# Minibinder mutations against Carbonic anhydrase 3-like

The target was Carbonic anhydrase 3-like from the nasuta subgroup, possibly a single domain of it.

Target sequence: MSNLFCQLWILLLFASTHGVHIDTGRNTHMVHWNHDQNGRDWEGLCRTGKSQSPIELTKRFSEHKRLPNLNFQNYFEHFGKPSVLKNTGYTCSFKIGKTRFSENLEVSGADLKGTYIAEELHFHWGSMVSKGAEHIINGRRYDVEIHVVHRRSIYNTMQEAILHPDGLAVLAIMIHIPDYRESGNYTDARHRDIHRNLTTLGDLAPHSHKRLHQTPQSMEDFLMLLPRIQEYHSTTLVHPAVTVGIILKKLEIHNFYSYHGSLTTPDCQESVHWIVFREPLIV

Starting binder sequence: DLERALRAAAAVFPDDDAVNLTLEEYERRNGGPRRIIFHSKYSDEEEKRRREAARREYVDYQKRMRNYSPEQLRRHRLLRAIFKGEPPPPPP

Folding the sequences together gives this model.
């Protein structure tokens, strides 16, 4: 497993330097881009746009305004068929389909311009060349940023939606993964091999067998699906009972920033209404 | 403060192209007028209590992590390897 992750990480780095650009409705735009220079070498709107994302978000530079609540429809409903989790070469993407009742997952409320239909979620994280989350919140960059991408219901496709300033709504959820060494579980890496010590109470650790056979119930369990798609372009099927609502279970949804910005990868279309939750999930 | 640090670096190294390009990009992304709304349903008193509770919960999380089983620690190290580029844990 560790060699596979190292190999996947190296392959993702190579893919990032020669990756496929996400075309606006056409898979013919082959522009090489990566995060080696944190986006400085990207072209077009990524360089010249006036409403680009990510940005730093602070209360000091924000209008304080109470908005209507966010409304989440069907986030906790089981899917009608297994979900697809895919390694796209630069992120892991979870495709969001219809529920078992043939309904969309939707978000509305706040200052959103209507109802937005969930399409996919993906992750942004650090690497040897990239430095964690995309948005900076009150001077802090977290370890992972999850994007739940929604298309406004009045547009029939993602390709159509990205052509309009109101086309997309993206929820951004920050994740912090504490350093186990700061907890006092750090004295020597070789001393950590003492977890092979016979005093470990494995029978009271309910996760070893359950993890292999259980539907994920927590954000940590959800993230542990990622080892199943280590290879570039690989996919796996995820049980229909794994819902997007798993993200919301411990999330503070009543503290957020709202602003108009862009997709954070080329072509950086300025079609995104961002909802950025202020509090991270701790995993 | 990242803005303050970037401006300080530009003042110390005024002819450094990389520092100046970094500051230009930061200003392009963060320096123009943007309509950013911060929404909260909590009063200042509620927010203070919530921050104090969150701090206690983080300390409690650290205590639990100190006592992780070998399997729990392996899972956590794997997450840090995936997302932070740390060395992966040894195979089970």
């Amino acid at each position: 497993m560790s060699n596979l992750f190292c190999q996947l990480w190296i392959l993702l780095l190579f893919a990032s330097t020669h990756g496929v650009h996400i075309d606006t409705g056409r898979n013919t735009h082959m522009v090489h881009w990566n995060h080696d220079q944190n986006g400085r070498d990207w072209e077009g709107l990524c360089r010249t746009g006036k409403s680009q994302s990510p940005i730093e978000l602070t209360k000091r530079f924000s209008e304080h305004k109470r908005l209507p609540n966010l409304n989440f429809q069907n986030y906790f409903e089981h899917f009608g068929k297994p979900s697809v989790l895919k390694n796209t070469g630069y992120t892991c993407s979870f495709k969001i389909g219809k529920t078992r009742f043939s309904e969309n997952l939707e978000v509305s409320g706040a200052d959103l311009k209507g109802t937005y239909i969930a399409e996919e979620l993906h992750f942004h994280w650090g690497s040897m060349v990239s430095k964690g989350a995309e948005h900076i919140i009150n001077g802090r960059r977290y370890d992972v940023e999850i994007h739940v991408v929604h298309r406004r219901s009045i547009y029939n496709t993602m390709q159509e939606a990205i052509l309009h300033p109101d086309g997309l709504a993206v929820l951004a959820i920050m994740i912090h993964i504490p350093d186990y060494r700061e907890s006092g579980n750090y004295t020597d890496a070789r001393h950590r091999d003492i977890h092979r010590n016979l005093t470990t109470l494995g029978d009271l650790a309910p996760h070893s067998h359950k993890r292999l056979h259980q539907t994920p119930q927590s954000m940590e369990d959800f993230l542990m699906l990622l080892p199943r798609i280590q290879e570039y372009h690989s996919t796996t099927l995820v049980h229909p009972a794994v819902t997007v609502g798993i993200i919301l279970k411990k999330l503070e949804i009543h503290n957020f920033y709202s602003y108009h910005g862009s997709l954070t990868t080329p072509d950086c279309q300025e079609s995104v209404h961002w909802i950025v939750f202020r509090e991270p999930l701790i995993v | 403060d990242l803005e303050r640090a970037l401006r300080a670096a530009a003042a110390v190294f005024p002819d450094d192209d990389a520092v100046n390009l970094t500051l230009e990009e930061y200003e392009r992304r963060n320096g123009g007028p943007r309509r950013i709304i911060f929404h909260s349903k909590y009063s200042d008193e509620e927010e203070k209590r919530r921050r104090e509770a969150a701090r206690r919960e983080y300390v409690d999380y650290q205590k639990r992590m100190r006592n992780y089983s070998p399997e729990q620690l392996r899972r956590h190290r794997l997450l840090r390897a995936i997302f932070k580029g740390e060395p992966p844990p040894p195979p089970p």

All structures and binding effects described here were computed, not measured.

## Helices 3 and 4 and the binder's tail

If Y61L, L78A and F83I were made together, binding was predicted to be poorer than for the starting design, which remained the incumbent. In helix 3, Y61 had packed against target P178, I282 and V283 and hydrogen-bonded to the V283 backbone; leucine only grazed P178 and I282. In helix 4, A78 lost target M224. I83 kept target V144 and I177 but gave up W125, L223, L226 and a backbone hydrogen bond to G126. The binder also shifted. Reduced nonpolar packing was a plausible cause, though no single mutation could be blamed.

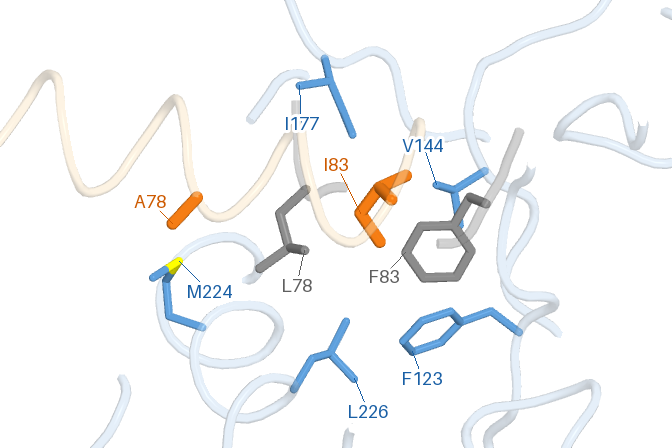
F83I and L78A near target V144, I177, M224 and L226, with the old binder laid onto the new pose, old side chains gray, new ones orange and target residues blue. In every panel, a dashed line is a polar contact in that particular model; the text goes by what most predictions agree on, which may be fewer bonds.

With P91V in place, predicted binding was about the same as for the incumbent. Neither proline nor valine made steady contact from this position in the tail, and the mutation was dropped.

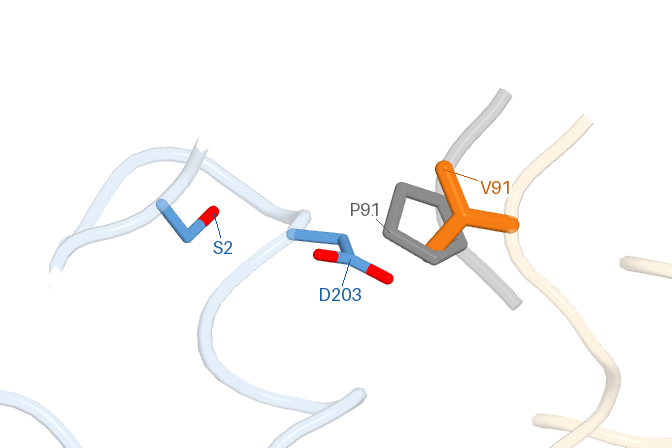
P91V with target S2 and D203.

When A54R, Y61K and I82T were adopted, the target was expected to be held more tightly, and this design became the incumbent. A54, in helix 3, had made no steady contact; arginine packed against target E279 and formed a salt bridge with it, despite lying near the positive R278. K61 lost the tyrosine's packing but still hydrogen-bonded to the target's V283 backbone. In helix 4, T82 preserved isoleucine's packing on target P227 and backbone bond to W125. The new charge pair may have helped, but three mutations and a shifted pose left the credit uncertain.

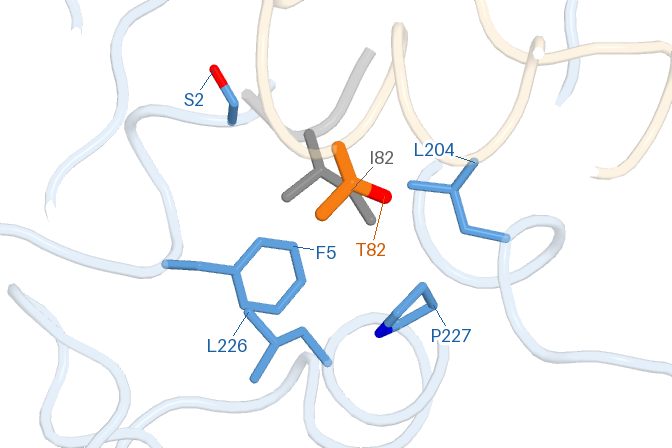
I82T with target L204, L226 and P227.

## The strand and the C-terminal contacts

If I36V, L78I and P88F were introduced, computed binding was comparable, so none was kept. In the binder's strand, the shorter V36 lost target I55 but retained L57, S62, Y257, Y259 and backbone pairing with E63. I78 stayed against target M224 and exchanged L204 for P227. In the tail, F88 only brushed the target, as proline had. The pose moved, but the conservative replacements apparently preserved enough packing.

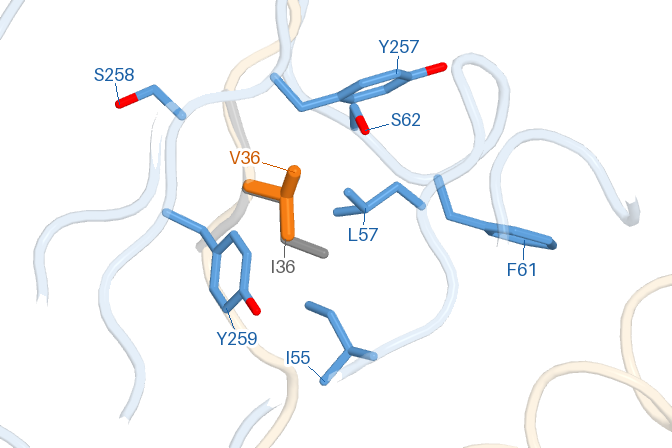
I36V among target I55, L57, S62, Y257 and Y259.

With M65S, E86G and P88K in place, modelled binding was weaker, and the incumbent stood. In helix 3, serine kept methionine's contact with target Y180 but lost P178. In the tail, glycine removed E86's salt bridge to target R181 and its packing on M128, while K88 gained a salt bridge to target E231. The binder shifted as well. The lost contacts may have outweighed the new charge pair, although their separate effects were unknown.

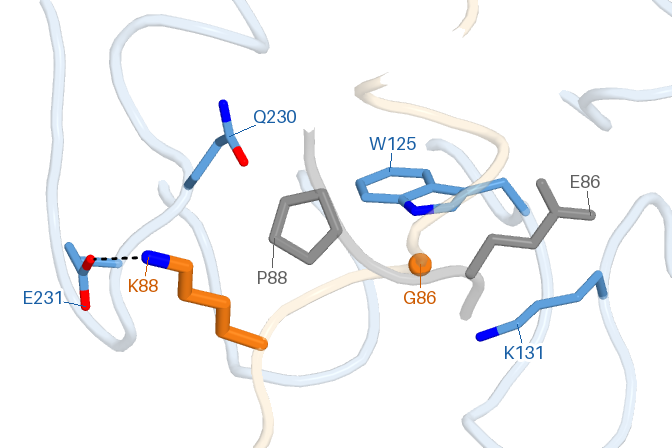
P88K and E86G with target W125, K131, Q230 and E231, the old binder laid onto the new pose.

## Helix 2 and the target's surface loops

When L23R was adopted, the target was predicted to be held more tightly, making this design the incumbent. L23, in helix 2, had lacked a steady partner, whereas arginine packed against target F61. Its long chain and flat, charged tip generally suit an aromatic ring. The pose also changed, bringing helix 1 against the target: binder A11 and V12 formed backbone hydrogen bonds to target R140 and Y142, respectively, and V12 packed on H176. The benefit belonged to this one mutation, but may have come partly through that rearrangement.

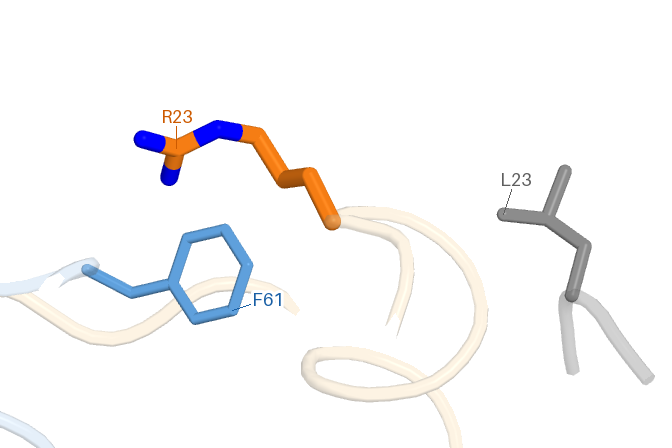
L23R beside target F61, with the old binder laid onto the new pose.

If R66Q, L78I and E86D were combined, binding was expected to be comparable, and the incumbent stayed. At the end of helix 3, glutamine lost arginine's contact with target Y186 but kept S183 and hydrogen-bonded to its backbone. I78 retained target M224 and added P227. D86 still paired with target R181, suggesting that either acidic side chain could serve.

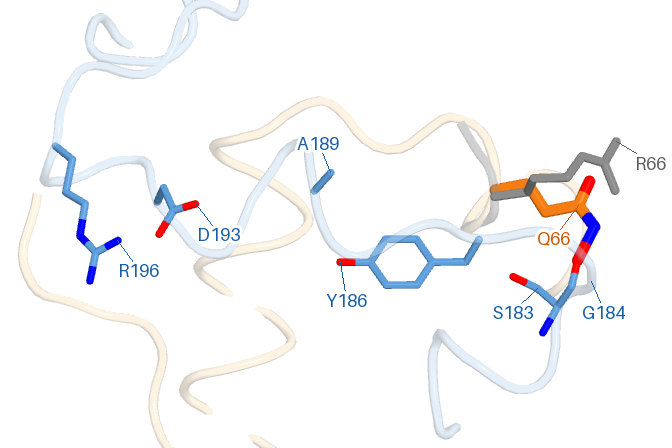
R66Q with target S183, G184 and Y186.

With L73N in place, predicted binding was about the same, and leucine was retained. L73, in helix 4, had rested against target Y180; the polar asparagine made no steady contact. This packing appeared dispensable, perhaps because binder M65, H76 and R77 also lay against that tyrosine in the incumbent.

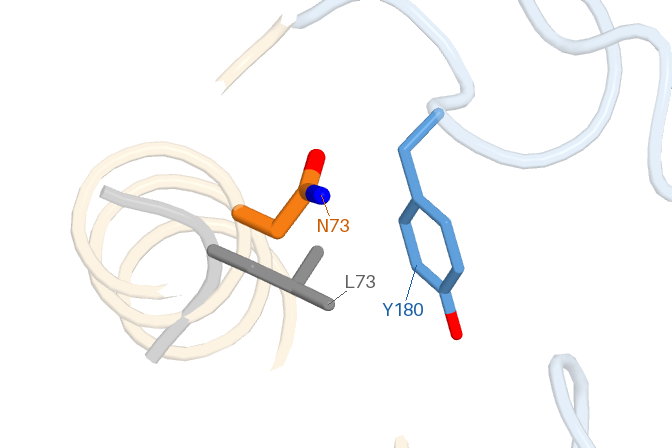
L73N beside target Y180.

## Backbone pairing and the nonpolar patch

Were A11Q, I37N and F38M adopted, the target would be held about equally tightly in the prediction, so the incumbent continued. Q11, in helix 1, kept alanine's backbone bond to target R140. In the strand, N37 lost packing on target L67 but gained a hydrogen bond to D111. M38 preserved phenylalanine's contacts with target K59, Y257 and R278 and added H64. Backbone pairing with target S258, E63 and K65 survived, which probably explained the tolerance, since those bonds need no particular side chain.

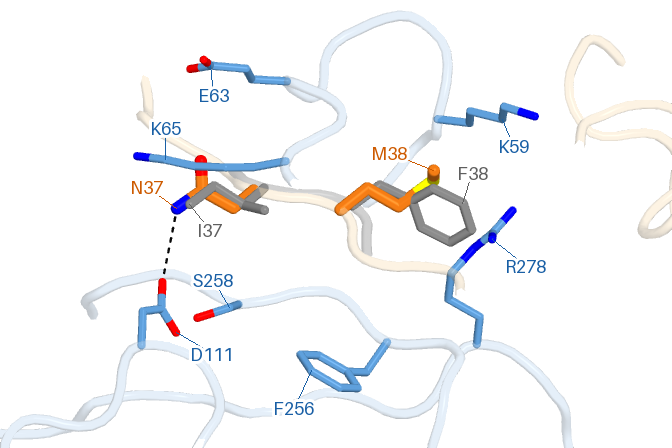
F38M and I37N with target K59, E63, K65, D111, S258 and R278.

If F83L was made alone, modelled binding was comparable, and the mutation was not kept. Leucine retained target W125, V144, I177 and L223, lost L226 and made a backbone hydrogen bond to G126. An aromatic ring thus seemed unnecessary. Isoleucine, which branches closer to the backbone, had covered less of this patch, though alongside other mutations.

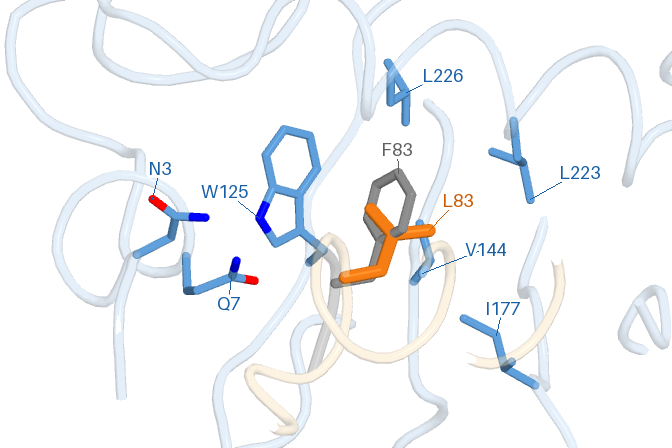
F83L among target W125, V144, I177, L223 and L226.

## Charged and aromatic positions around the interface

With R66K in place, computed binding matched the incumbent's, and arginine stayed. Like glutamine, lysine lost target Y186 while packing on S183 and hydrogen-bonding to its backbone. Together these variants suggested that the position accepted various long polar side chains.

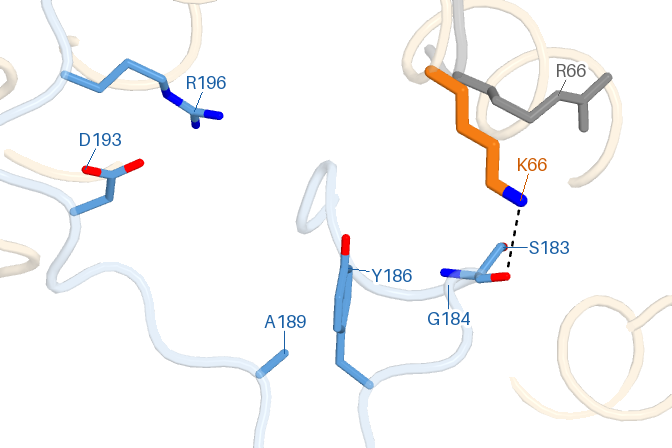
R66K with target S183, G184 and Y186.

Were D1E adopted, the target was expected to be held equally tightly, so aspartate remained. Neither acid made steady contact from the binder's N-terminus, leaving little for the extra length to change.

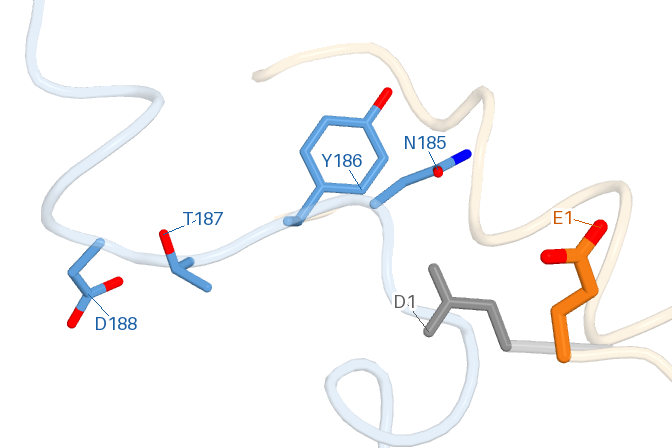
D1E with target N185, Y186, T187 and D188.

If R75V was made, predicted binding was comparable, and the incumbent was unchanged. In helix 4, arginine had formed salt bridges with target E220 and D221; valine gave these up and packed on M224. Either the new packing compensated or the charge pairs contributed little, as is common where water competes for them.

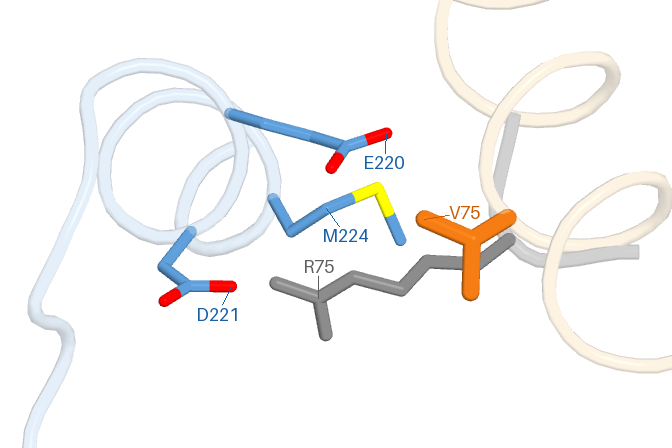
R75V with target E220, D221 and M224.

With Y42F, Y58F and E86D in place, modelled binding was about the same, and none was carried forward. F42, in the loop after the strand, kept target E252 and traded N255 for H254. In helix 3, F58 lost the hydrogen bond to target H176 but still packed on H176, P178 and I282. D86 again paired with target R181. Neither tyrosine hydroxyl appeared essential.

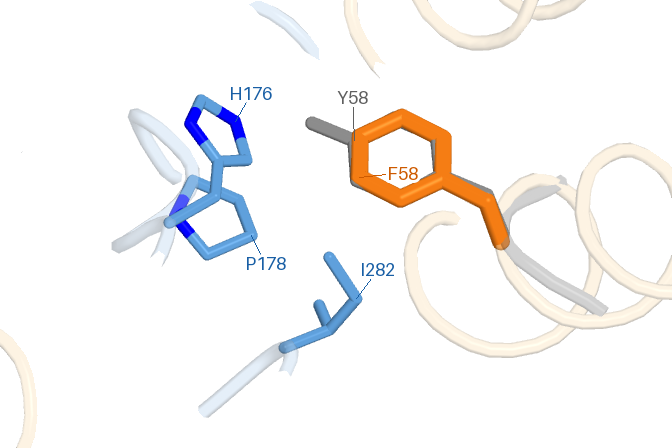
Y58F with target H176, P178 and I282.

Were R75W, L79N and F83I adopted, the target was predicted to be held more weakly, so the incumbent stayed. All three lay in helix 4. W75 exchanged arginine's salt bridges for packing on target L201, L204, A205, P206 and M224. N79 lost leucine's contacts with target E220, L223 and M224, while I83 kept only I177 and L223. Since R75V had shed the same salt bridges without penalty, poorer packing at positions 79 and 83 seemed the likelier cause, although the bulky tryptophan could not be excluded.

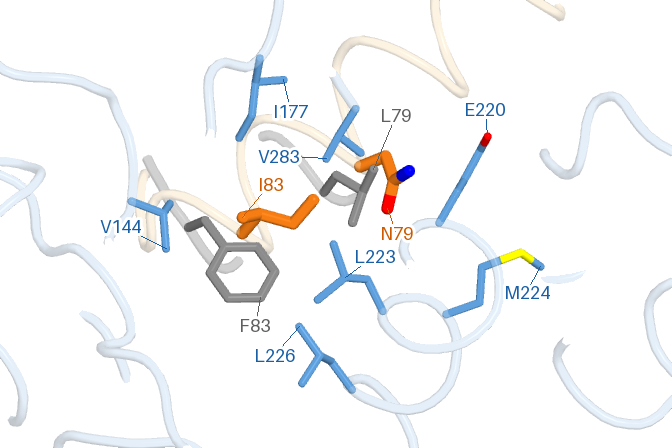
F83I and L79N with target V144, I177, E220, L223, M224 and L226.

If Y26R, K41Y and L73T were combined, binding was expected to be comparable, and the incumbent was retained. In helix 2, R26 replaced tyrosine's hydrogen bond to the target's E56 backbone with a salt bridge to that residue, keeping F61 but losing T58. Just beyond the strand, Y41 retained packing and backbone pairing with target H254 but lost a bond to target R66. T73 let go of target Y180, as asparagine had.

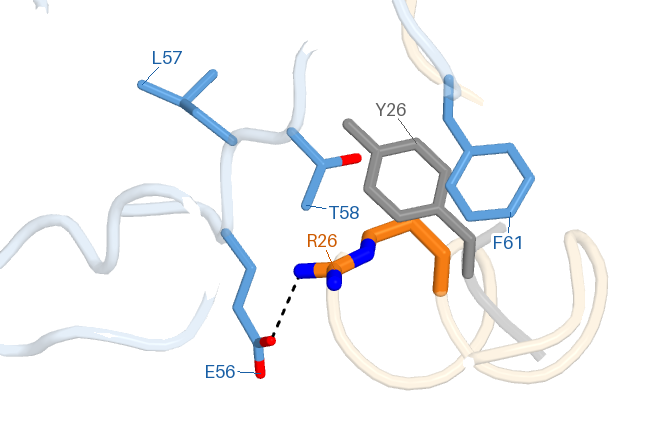
Y26R with target E56, T58 and F61.

## The whole interface

The best design carried L23R, A54R, Y61K and I82T. Its predicted binding was far better than that of the starting design, and its interface was modelled with confidence.

Final binder sequence: DLERALRAAAAVFPDDDAVNLTREEYERRNGGPRRIIFHSKYSDEEEKRRREARRREYVDKQKRMRNYSPEQLRRHRLLRATFKGEPPPPPP

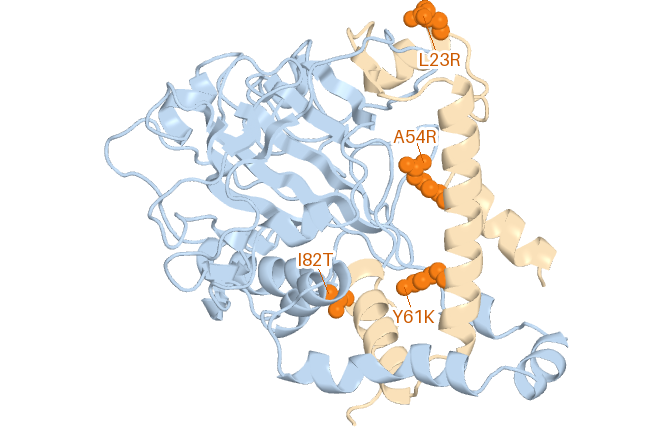
The final complex, with the target pale blue, the binder pale orange and side chains that differ from the start as orange spheres.

The predictions favored a binder whose residues 36–41 paired through their backbones with target E63, K65, H254, F256 and S258, with some freedom in the side chains. In helix 4, they favored leucine at 79 and phenylalanine or leucine at 83, covering the nonpolar patch around target W125, V144, I177, L223 and M224, with leucine or isoleucine at 78. Helix 3 suited an aromatic ring at 58 and methionine at 65, both against target P178.

Around these contacts, the predictions favored arginine at 23 against target F61 and, less certainly, arginine at 54 near target E279 and an acid at 86 near target R181. Positions 1, 66, 73 and 91 tolerated the replacements tried. The changes to avoid were those that stripped away packing or a charge partner: F83I, L79N, L78A, M65S and E86G appeared only in designs predicted to bind more weakly, although none was tested alone.